Designing a minibinder against a HAD family hydrolase

The target is a HAD family hydrolase from Pseudomonadaceae.

Target sequence: MSIDTLIFDWDGTLADSIGHIVSTMQSAAVAVGLPVPSDEAVKGIIGLGLPEAAAVLFPQRPDLAVPVVDAYRDIYLSDDQQAVPLFAGVRQALDDWREQGYLLAVATGKGRRGLSRVLGQHDLLDYFDATRCADETVSKPDPAMLHQILRELGRGSGAAVMVGDSSFDIQMAHNAGMRAVAVSYGAQSRDQLERLTPVACMDRFVELAPWLSGQRADSRGIGLERV

Starting 93-residue minibinder: MSLFEKFKKFFEENYEESKDLVRELIKEILEEEGVELSEEQEEELTEEAMQRLNTVLTVAENPEDYGIDKENVEDSFFALIYLIAMMGIKEFK

Predicted starting complex, target first:
């Protein structure tokens, strides 16, 4: 089945934002008087919806779960003078794929306000063919985001690939009957990602284009040489 | 076998029975807070809790992969149900 649709996570996949998310959650914990979680603990929940993340990070103080969610949102949406960059090669690859006729979409654990802000910072606000956020639907690893994107685009899961940096992305794709490509430069390590058997794992974003070109060639050539 | 172990096992194997348990826990939390919601509002919270608990169960399968102690995972089930109930109280009054 040839691939014609690419669906991406944002944070840790397209945007080099993991450090910012970690510091924002740690600041939220300080603001409400919670123990500050480690970098590793926060990285482990990147990709989840904010309520799930709070429940996982702060299970001993459920009384502060709503306060910490509110604090995180306030800190994240406050006047941030620093735009988080995209990973090297991301914008060029997206432009190239769009010119080649791929449909491009985003499936993110980020809320809609947060996604709209970061897309605006990169002049991508109307760029993607579809986007879905955790606050609009069911959080990863539930496949609802992907089903909604595919329905909007009029595409089947067999012609789409989910690209993400967390086990939540890979599991969500598999729950939707979709192939997943992992990237190891974001929230989770290659070892963690490979346990969920993605069809490929990229150490740098720029490796995705050659891999994708190889998939299209294989699909077209399969019937000519096998016998 | 503890209530946590019974809940986790039922949730993993029996969606409808797990939903009944979550509904009961939400009712207990609302009663403890002195809040009465409509049957429709309680069902909406129960449905939301079930969806979000599936996410936490994914983490529970391999908690070390996320830097999370096994003990914290069990508490996360109840923290999430509590959080959903409290958000419902705040939203629905």
């Amino acid at each position: 089945m040839s691939i014609d649709t690419l669906i991406f996570d944002w944070d840790g996949t397209l945007a080099d934002s993991i450090g910012h998310i970690v510091s924002t959650m740690q600041s939220a914990a300080v603001a409400v008087g919670l123990p500050v979680p480690s970098d590793e603990a926060v990285k482990g929940i990147i990709g989840l919806g904010l309520p799930e993340a709070a429940a996982v990070l702060f299970p001993q103080r459920p009384d502060l779960a709503v306060p910490v969610v509110d604090a995180y949102r306030d800190i994240y949406l406050s006047d941030d003078q620093q735009a988080v960059p995209l990973f090297a090669g991301v914008r060029q690859a997206l432009d190239d794929w769009r010119e080649q006729g791929y449909l491009l979409a985003v499936a993110t654990g980020k809320g809609r306000r947060g996604l709209s802000r970061v897309l605006g910072q990169h002049d991508l606000l109307d760029y993607f063919d579809a986007t879905r956020c955790a606050d609009e639907t069911v959080s990863k690893p539930d496949p609802a985001m992907l089903h909604q994107i595919l329905r909007e685009l009029g595409r089947g899961s067999g012609a789409a690939v989910m690209v993400g940096d967390s086990s939540f992305d890979i599991q969500m794709a598999h729950n939707a009957g979709m192939r997943a490509v992992a990237v190891s430069y974001g929230a989770q390590s290659r070892d963690q990602l490979e346990r969920l058997t993605p069809v490929a794992c990229m150490d740098r974003f720029v490796e995705l284009a050659p891999w994708l070109s190889g998939q299209r060639a294989d699909s077209r050539g399969i019937g000519l040489e096998r016998v | 076998m503890s209530l946590f172990e019974k809940f986790k096992k039922f949730f993993e194997e029996n969606y409808e029975e797990s939903k009944d348990l979550v509904r009961e826990l939400i009712k207990e939390i609302l009663e403890e807070e002195g809040v009465e919601l409509s049957e429709e509002q309680e069902e909406e919270l129960t449905e939301e809790a079930m969806q979000r608990l599936n996410t936490v169960l994914t983490v529970a399968e391999n908690p070390e992969d996320y830097g999370i102690d096994k003990e914290n995972v069990e508490d996360s089930f109840f923290a999430l149900i509590y959080l959903i109930a409290m958000m419902g109280i705040k939203e629905f009054k």

All structures and binding effects described here are predictions, and none has been measured.

The first design puts Val59Ala in the binder's third helix and Ser76Arg and Leu80Val in its fourth. It ranks far lower than the starting sequence, which remains the template, the best design so far. In the template, Val59 grazes target Leu48 and Phe168, Ser76 hydrogen-bonds to the backbone of target Ala55, and Leu80 rests against target Pro51 and Ala55. Shrinking two hydrophobic side chains may loosen the fit, but the variant has no reliable binding geometry to confirm this.

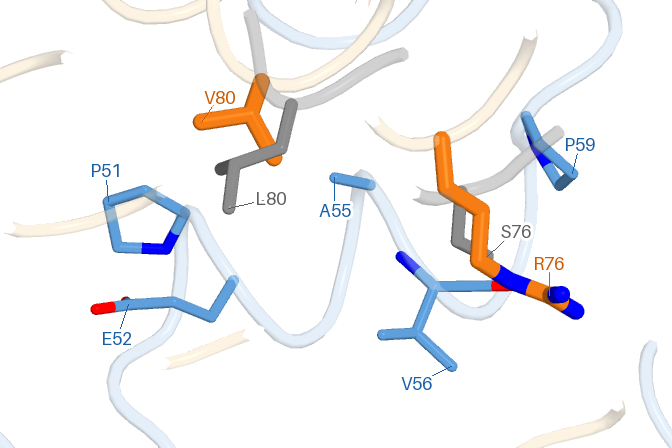
Ser76Arg and Leu80Val near target Pro51, Ala55 and Val56, with old side chains gray, new ones orange and target residues blue. Here and below, any dashes link polar atoms that lie close in one sampled model; a bond that most other predictions lack is treated as absent in the text.

Thr58Asp, Asp75Met and Leu80Gln together are expected to reduce affinity sharply. The template's Thr58, in helix 3, sits against target Pro141, while Asp75, in helix 4, meets target Pro59 and hydrogen-bonds to Gln60. The new contacts are uncertain, though methionine is a poor replacement in that bond, and the other two substitutions bring greater polarity to nonpolar surfaces.

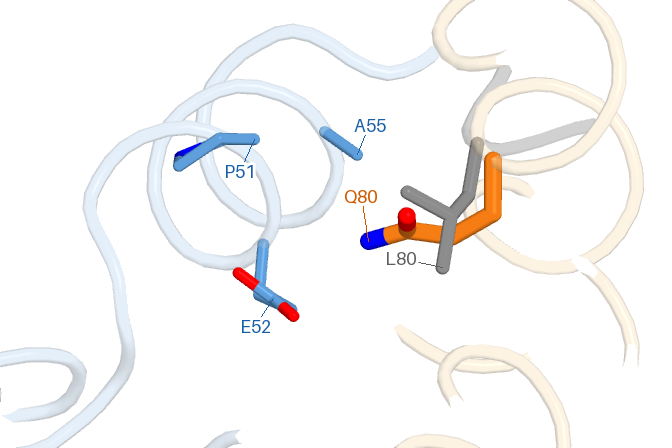
Leu80Gln beside target Pro51, Glu52 and Ala55.

With Thr55Glu, Tyr66Gly and Ser76Asn, predicted binding is much weaker. Thr55, in helix 3, lies against target Leu48 and Glu52, so a glutamate there could meet charge repulsion. Glycine removes the loop tyrosine's ring, which touches target Gly44 and Phe168, along with its hydrogen bond to Ser167. Either could matter, but the variant cannot be placed with confidence.

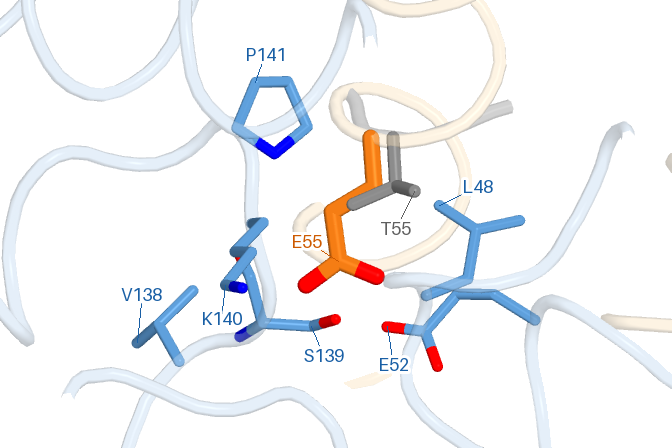
Thr55Glu, laid onto the earlier design's pose, near target Leu48, Glu52 and Lys140.

A design pairing Thr58Lys with Leu80Glu ranks far lower than the template. Both original residues lean on target prolines, Pro141 and Pro51 respectively. No dependable complex emerges, but burying charged groups against these nonpolar rings would plausibly be costly.

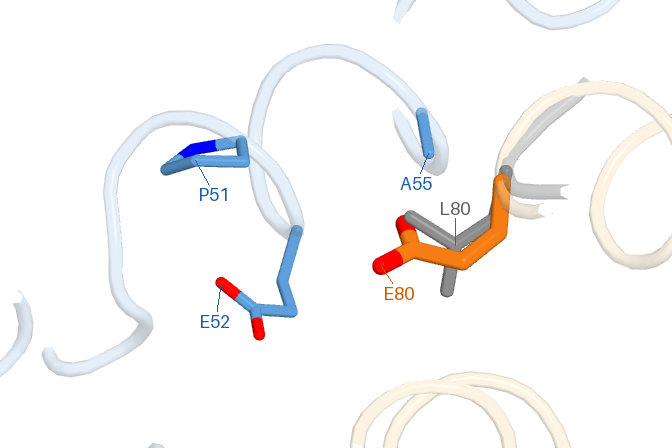
Leu80Glu with target Pro51, Glu52 and Ala55.

Combining Val59Ile, Ser76Leu and Ala79Met is expected to reduce affinity. In the template, the small Ser76 and Ala79 of helix 4 lie along target Ala55, Val56 and Pro59. All three substitutions add bulk, so crowding somewhere is possible, although the modelled placement is too uncertain to show it.

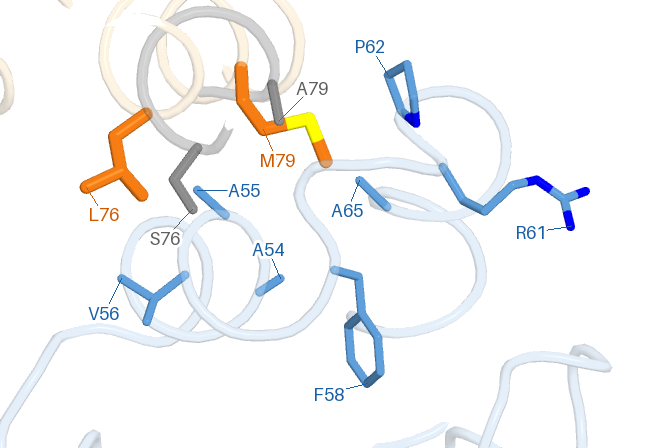
Ala79Met and Ser76Leu near target Ala55, Val56 and Pro62.

Val56Gly in helix 3 and Asn72Ala in helix 4 give weaker predicted binding. The binder's Val56 only brushes the target's own Val56, and Asn72 rests on target Pro59. Where the replacements sit is unresolved. Besides trimming these contacts, the design may destabilize helix 3, since glycine favors a flexible backbone.

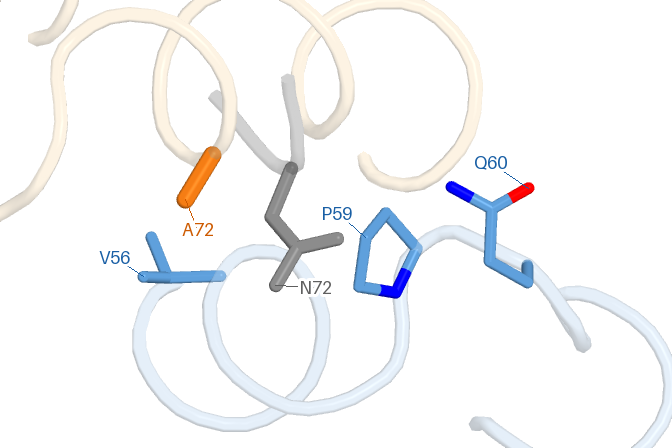
Asn72Ala near target Val56, Pro59 and Gln60.

Leu80Phe on its own ranks lower. The variant has no trustworthy bound arrangement, but the single substitution is informative. Phenylalanine keeps the position hydrophobic, so the patch at target Pro51 and Ala55 appears sensitive to shape, preferring leucine to a broad, rigid ring.

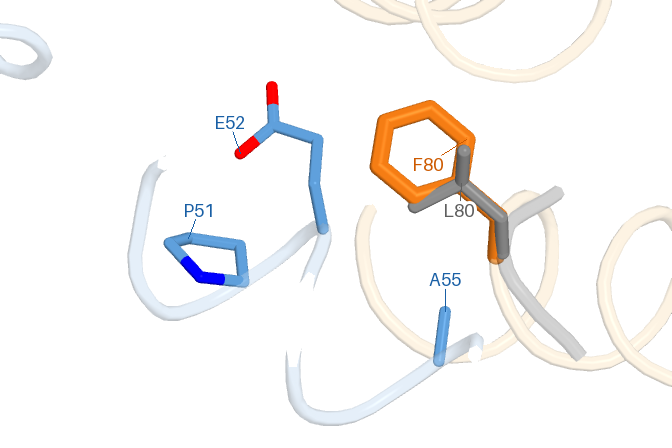
Leu80Phe beside target Pro51, Glu52 and Ala55.

For Thr55Ile, Val56Ser and Ala79Gly, predicted binding is far weaker. Thr55 loses its hydroxyl beside target Leu48 and Glu52, binder Val56 turns polar, and Ala79 loses the methyl group that meets target Ala55 and Pro59. Poorer packing and less stable helices are reasonable guesses, with no reliable new contacts to check them against.

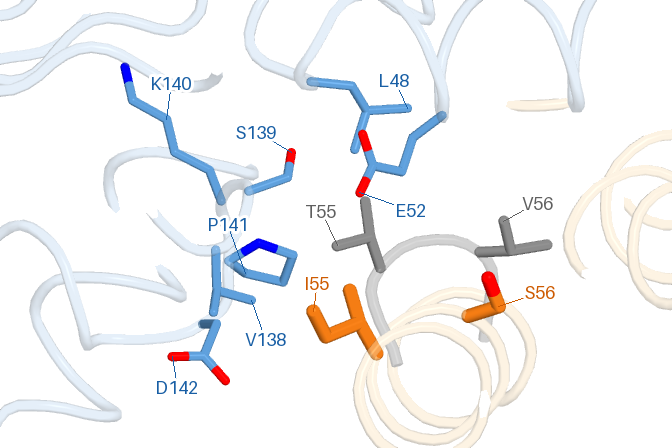
Thr55Ile and Val56Ser near target Leu48, Glu52 and Pro141.

Ser76Trp alone leaves the ranking about the same, and it is not carried forward. Serine hydrogen-bonds to the backbone of target Ala55 and touches target Val56, whereas tryptophan only skims Ala55 and Pro59. The hydrogen bond therefore seems dispensable, and bulk at position 76 is not in itself a good explanation for the earlier losses.

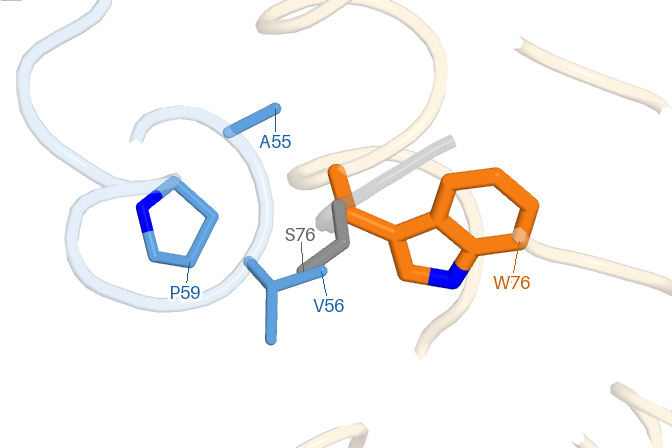
Ser76Trp with target Ala55, Val56 and Pro59.

Gln51Met and Arg52Lys in helix 3, with Leu83Arg in helix 4, are expected to reduce affinity greatly. In the template, Gln51 touches target Val138, Arg52 forms a salt bridge with target Glu52, and Leu83 nestles among target Pro51, Ala65 and Val66. A charge in that hydrophobic patch is a likely liability, but three substitutions and an uncertain complex leave the cause open.

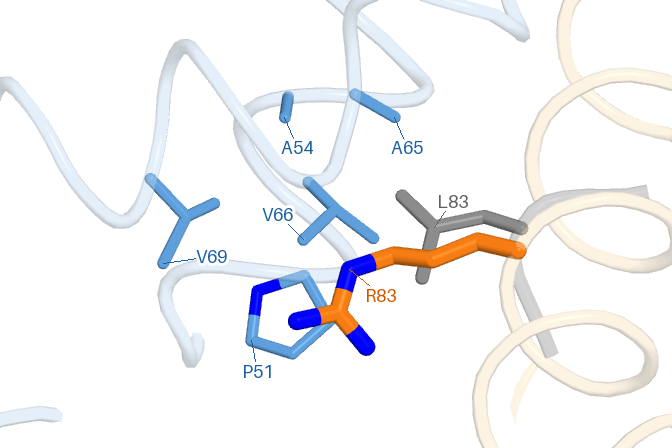
Leu83Arg near target Pro51, Ala65 and Val66.

The single substitution Thr58Phe ranks far higher and becomes the template. Threonine reaches only target Pro141. Phenylalanine keeps that contact and extends from helix 3 to target Ser167, Phe168 and Gln171. The ring probably covers surface that threonine leaves open, and both proline and phenylalanine are good packing partners for an aromatic side chain.

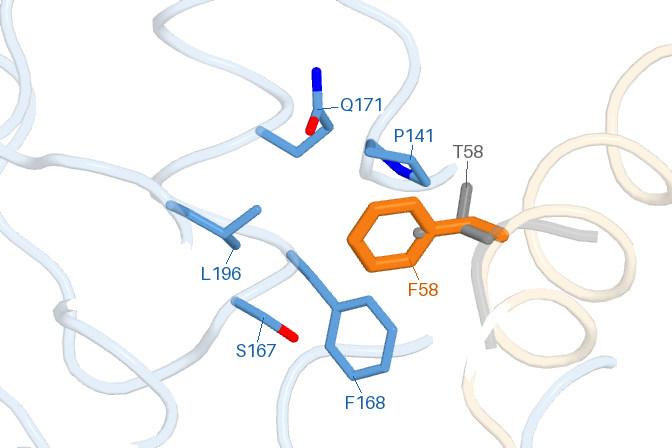
Thr58Phe with target Pro141, Ser167, Phe168 and Gln171.

Adding Gln51Asn, Ile68Leu and Asn72Glu is expected to enhance affinity, and all three join the template. Asn51 stays against target Val138, and its backbone gains a hydrogen bond to the backbone of target Ser139. Meanwhile, loop residue 68 eases away from target Val56, and residue 72 gives up the hydrogen bond to target Gln60 that it makes in the Thr58Phe design. The shorter side chain at 51 may let the backbones approach, though its effect is not isolated.

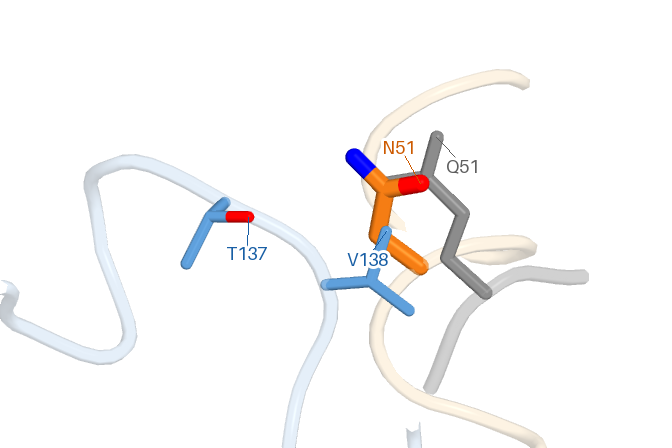
Gln51Asn beside target Thr137 and Val138.

With Asp75Ser and Ile84Arg, both in helix 4, the design ranks lower. Ser75 keeps the contact with target Pro59, and Arg84 trades a faint touch on target Pro51 for a salt bridge with Glu52. Binder Arg52 gains hydrogen bonds to the target backbone at Ala134 and Thr137, but both it and Leu80 lose their packing against Pro51. The new polar contacts may not repay that loss.

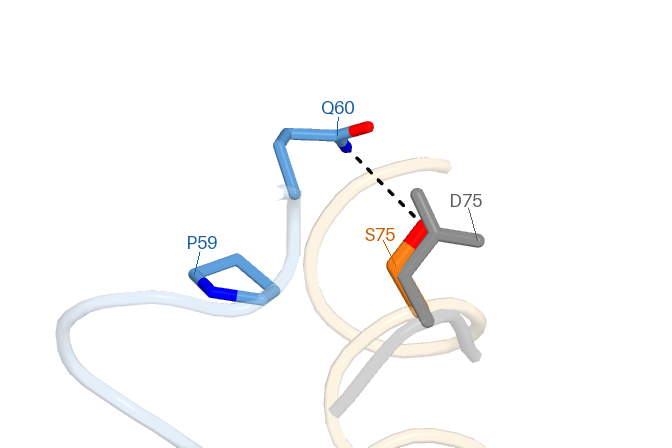
Asp75Ser near target Pro59 and Gln60.

Arg52Tyr, Ser76Thr and Leu83Glu make predicted binding much weaker. Tyrosine cannot keep the salt bridge with target Glu52, and glutamate brings a charge to the position facing target Pro51, Ala65 and Val66. The new geometry is unreliable, but the result echoes the other design that alters positions 52 and 83 together.

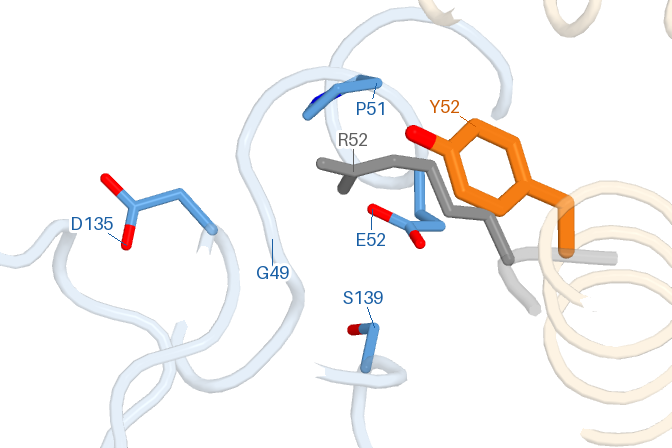
Arg52Tyr near target Pro51, Glu52 and Asp135.

Leu68Phe, in the loop between helices 3 and 4, ranks lower than the template. Leucine only grazes target Val56 and Pro59, while phenylalanine settles against Val56. Binder Ser76 and Ala79 also gain packing, on target Val56 and Pro59 respectively. These added contacts do not explain the drop.

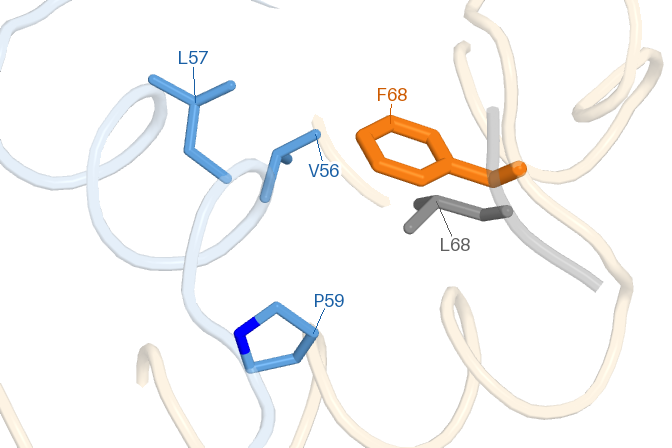
Leu68Phe with target Val56, Leu57 and Pro59.

Asn54Val in helix 3 and Lys90Arg in helix 4 are expected to enhance affinity, and both are kept. Asn54 makes only glancing contact with the target loop from Val138 to Asp142, whereas valine fits against Val138 and Ser139. Arg90 preserves the salt bridge with target Asp70 but lies near the like-charged target Arg73, and binder Met87 loses its packing on target Pro51. Hydrophobic contact at 54 is a plausible source of the gain, though neither substitution is tested alone.

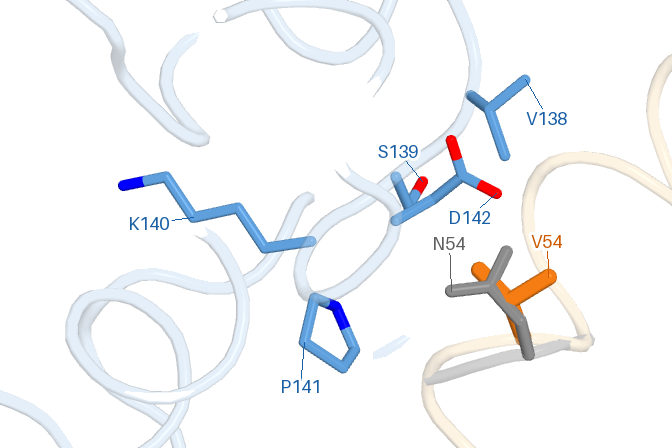
Asn54Val beside target Val138, Ser139 and Lys140.

This design is the best overall and ranks far higher than the start. It carries Gln51Asn, Asn54Val, Thr58Phe, Ile68Leu, Asn72Glu and Lys90Arg, and its interface is predicted with confidence.

Final sequence: MSLFEKFKKFFEENYEESKDLVRELIKEILEEEGVELSEEQEEELTEEAMNRLVTVLFVAENPEDYGLDKEEVEDSFFALIYLIAMMGIREFK

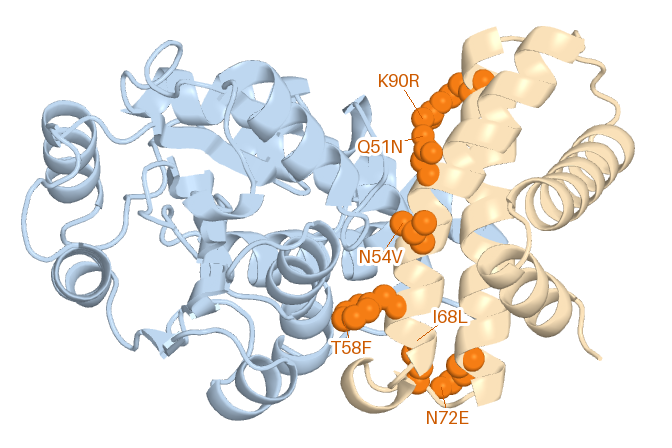
The whole final complex, with the target pale blue, the binder pale orange and side chains that differ from the start as orange spheres.

Against this target, the predictions most clearly favor phenylalanine at binder position 58, spanning target Pro141 and Phe168. They also favor compact residues along target Val138 and Ser139, namely Asn51 and Val54, though each arrives with other substitutions. On helix 4, the favored designs keep leucines at 80 and 83 around target Pro51 and a small alanine at 79. They also retain positive charges at 52 and 90 opposite target Glu52 and Asp70, Thr55 beside target Leu48, and Tyr66 against target Ser167 and Phe168.

The predictions disfavor phenylalanine at binder positions 68 and 80, while position 76 tolerates tryptophan without benefit. Less directly, the combined substitutions argue against charges at 55, 58, 80 and 83, against glycine at 56, 66 and 79, and against trading the packing on target Pro51 for extra polar contacts.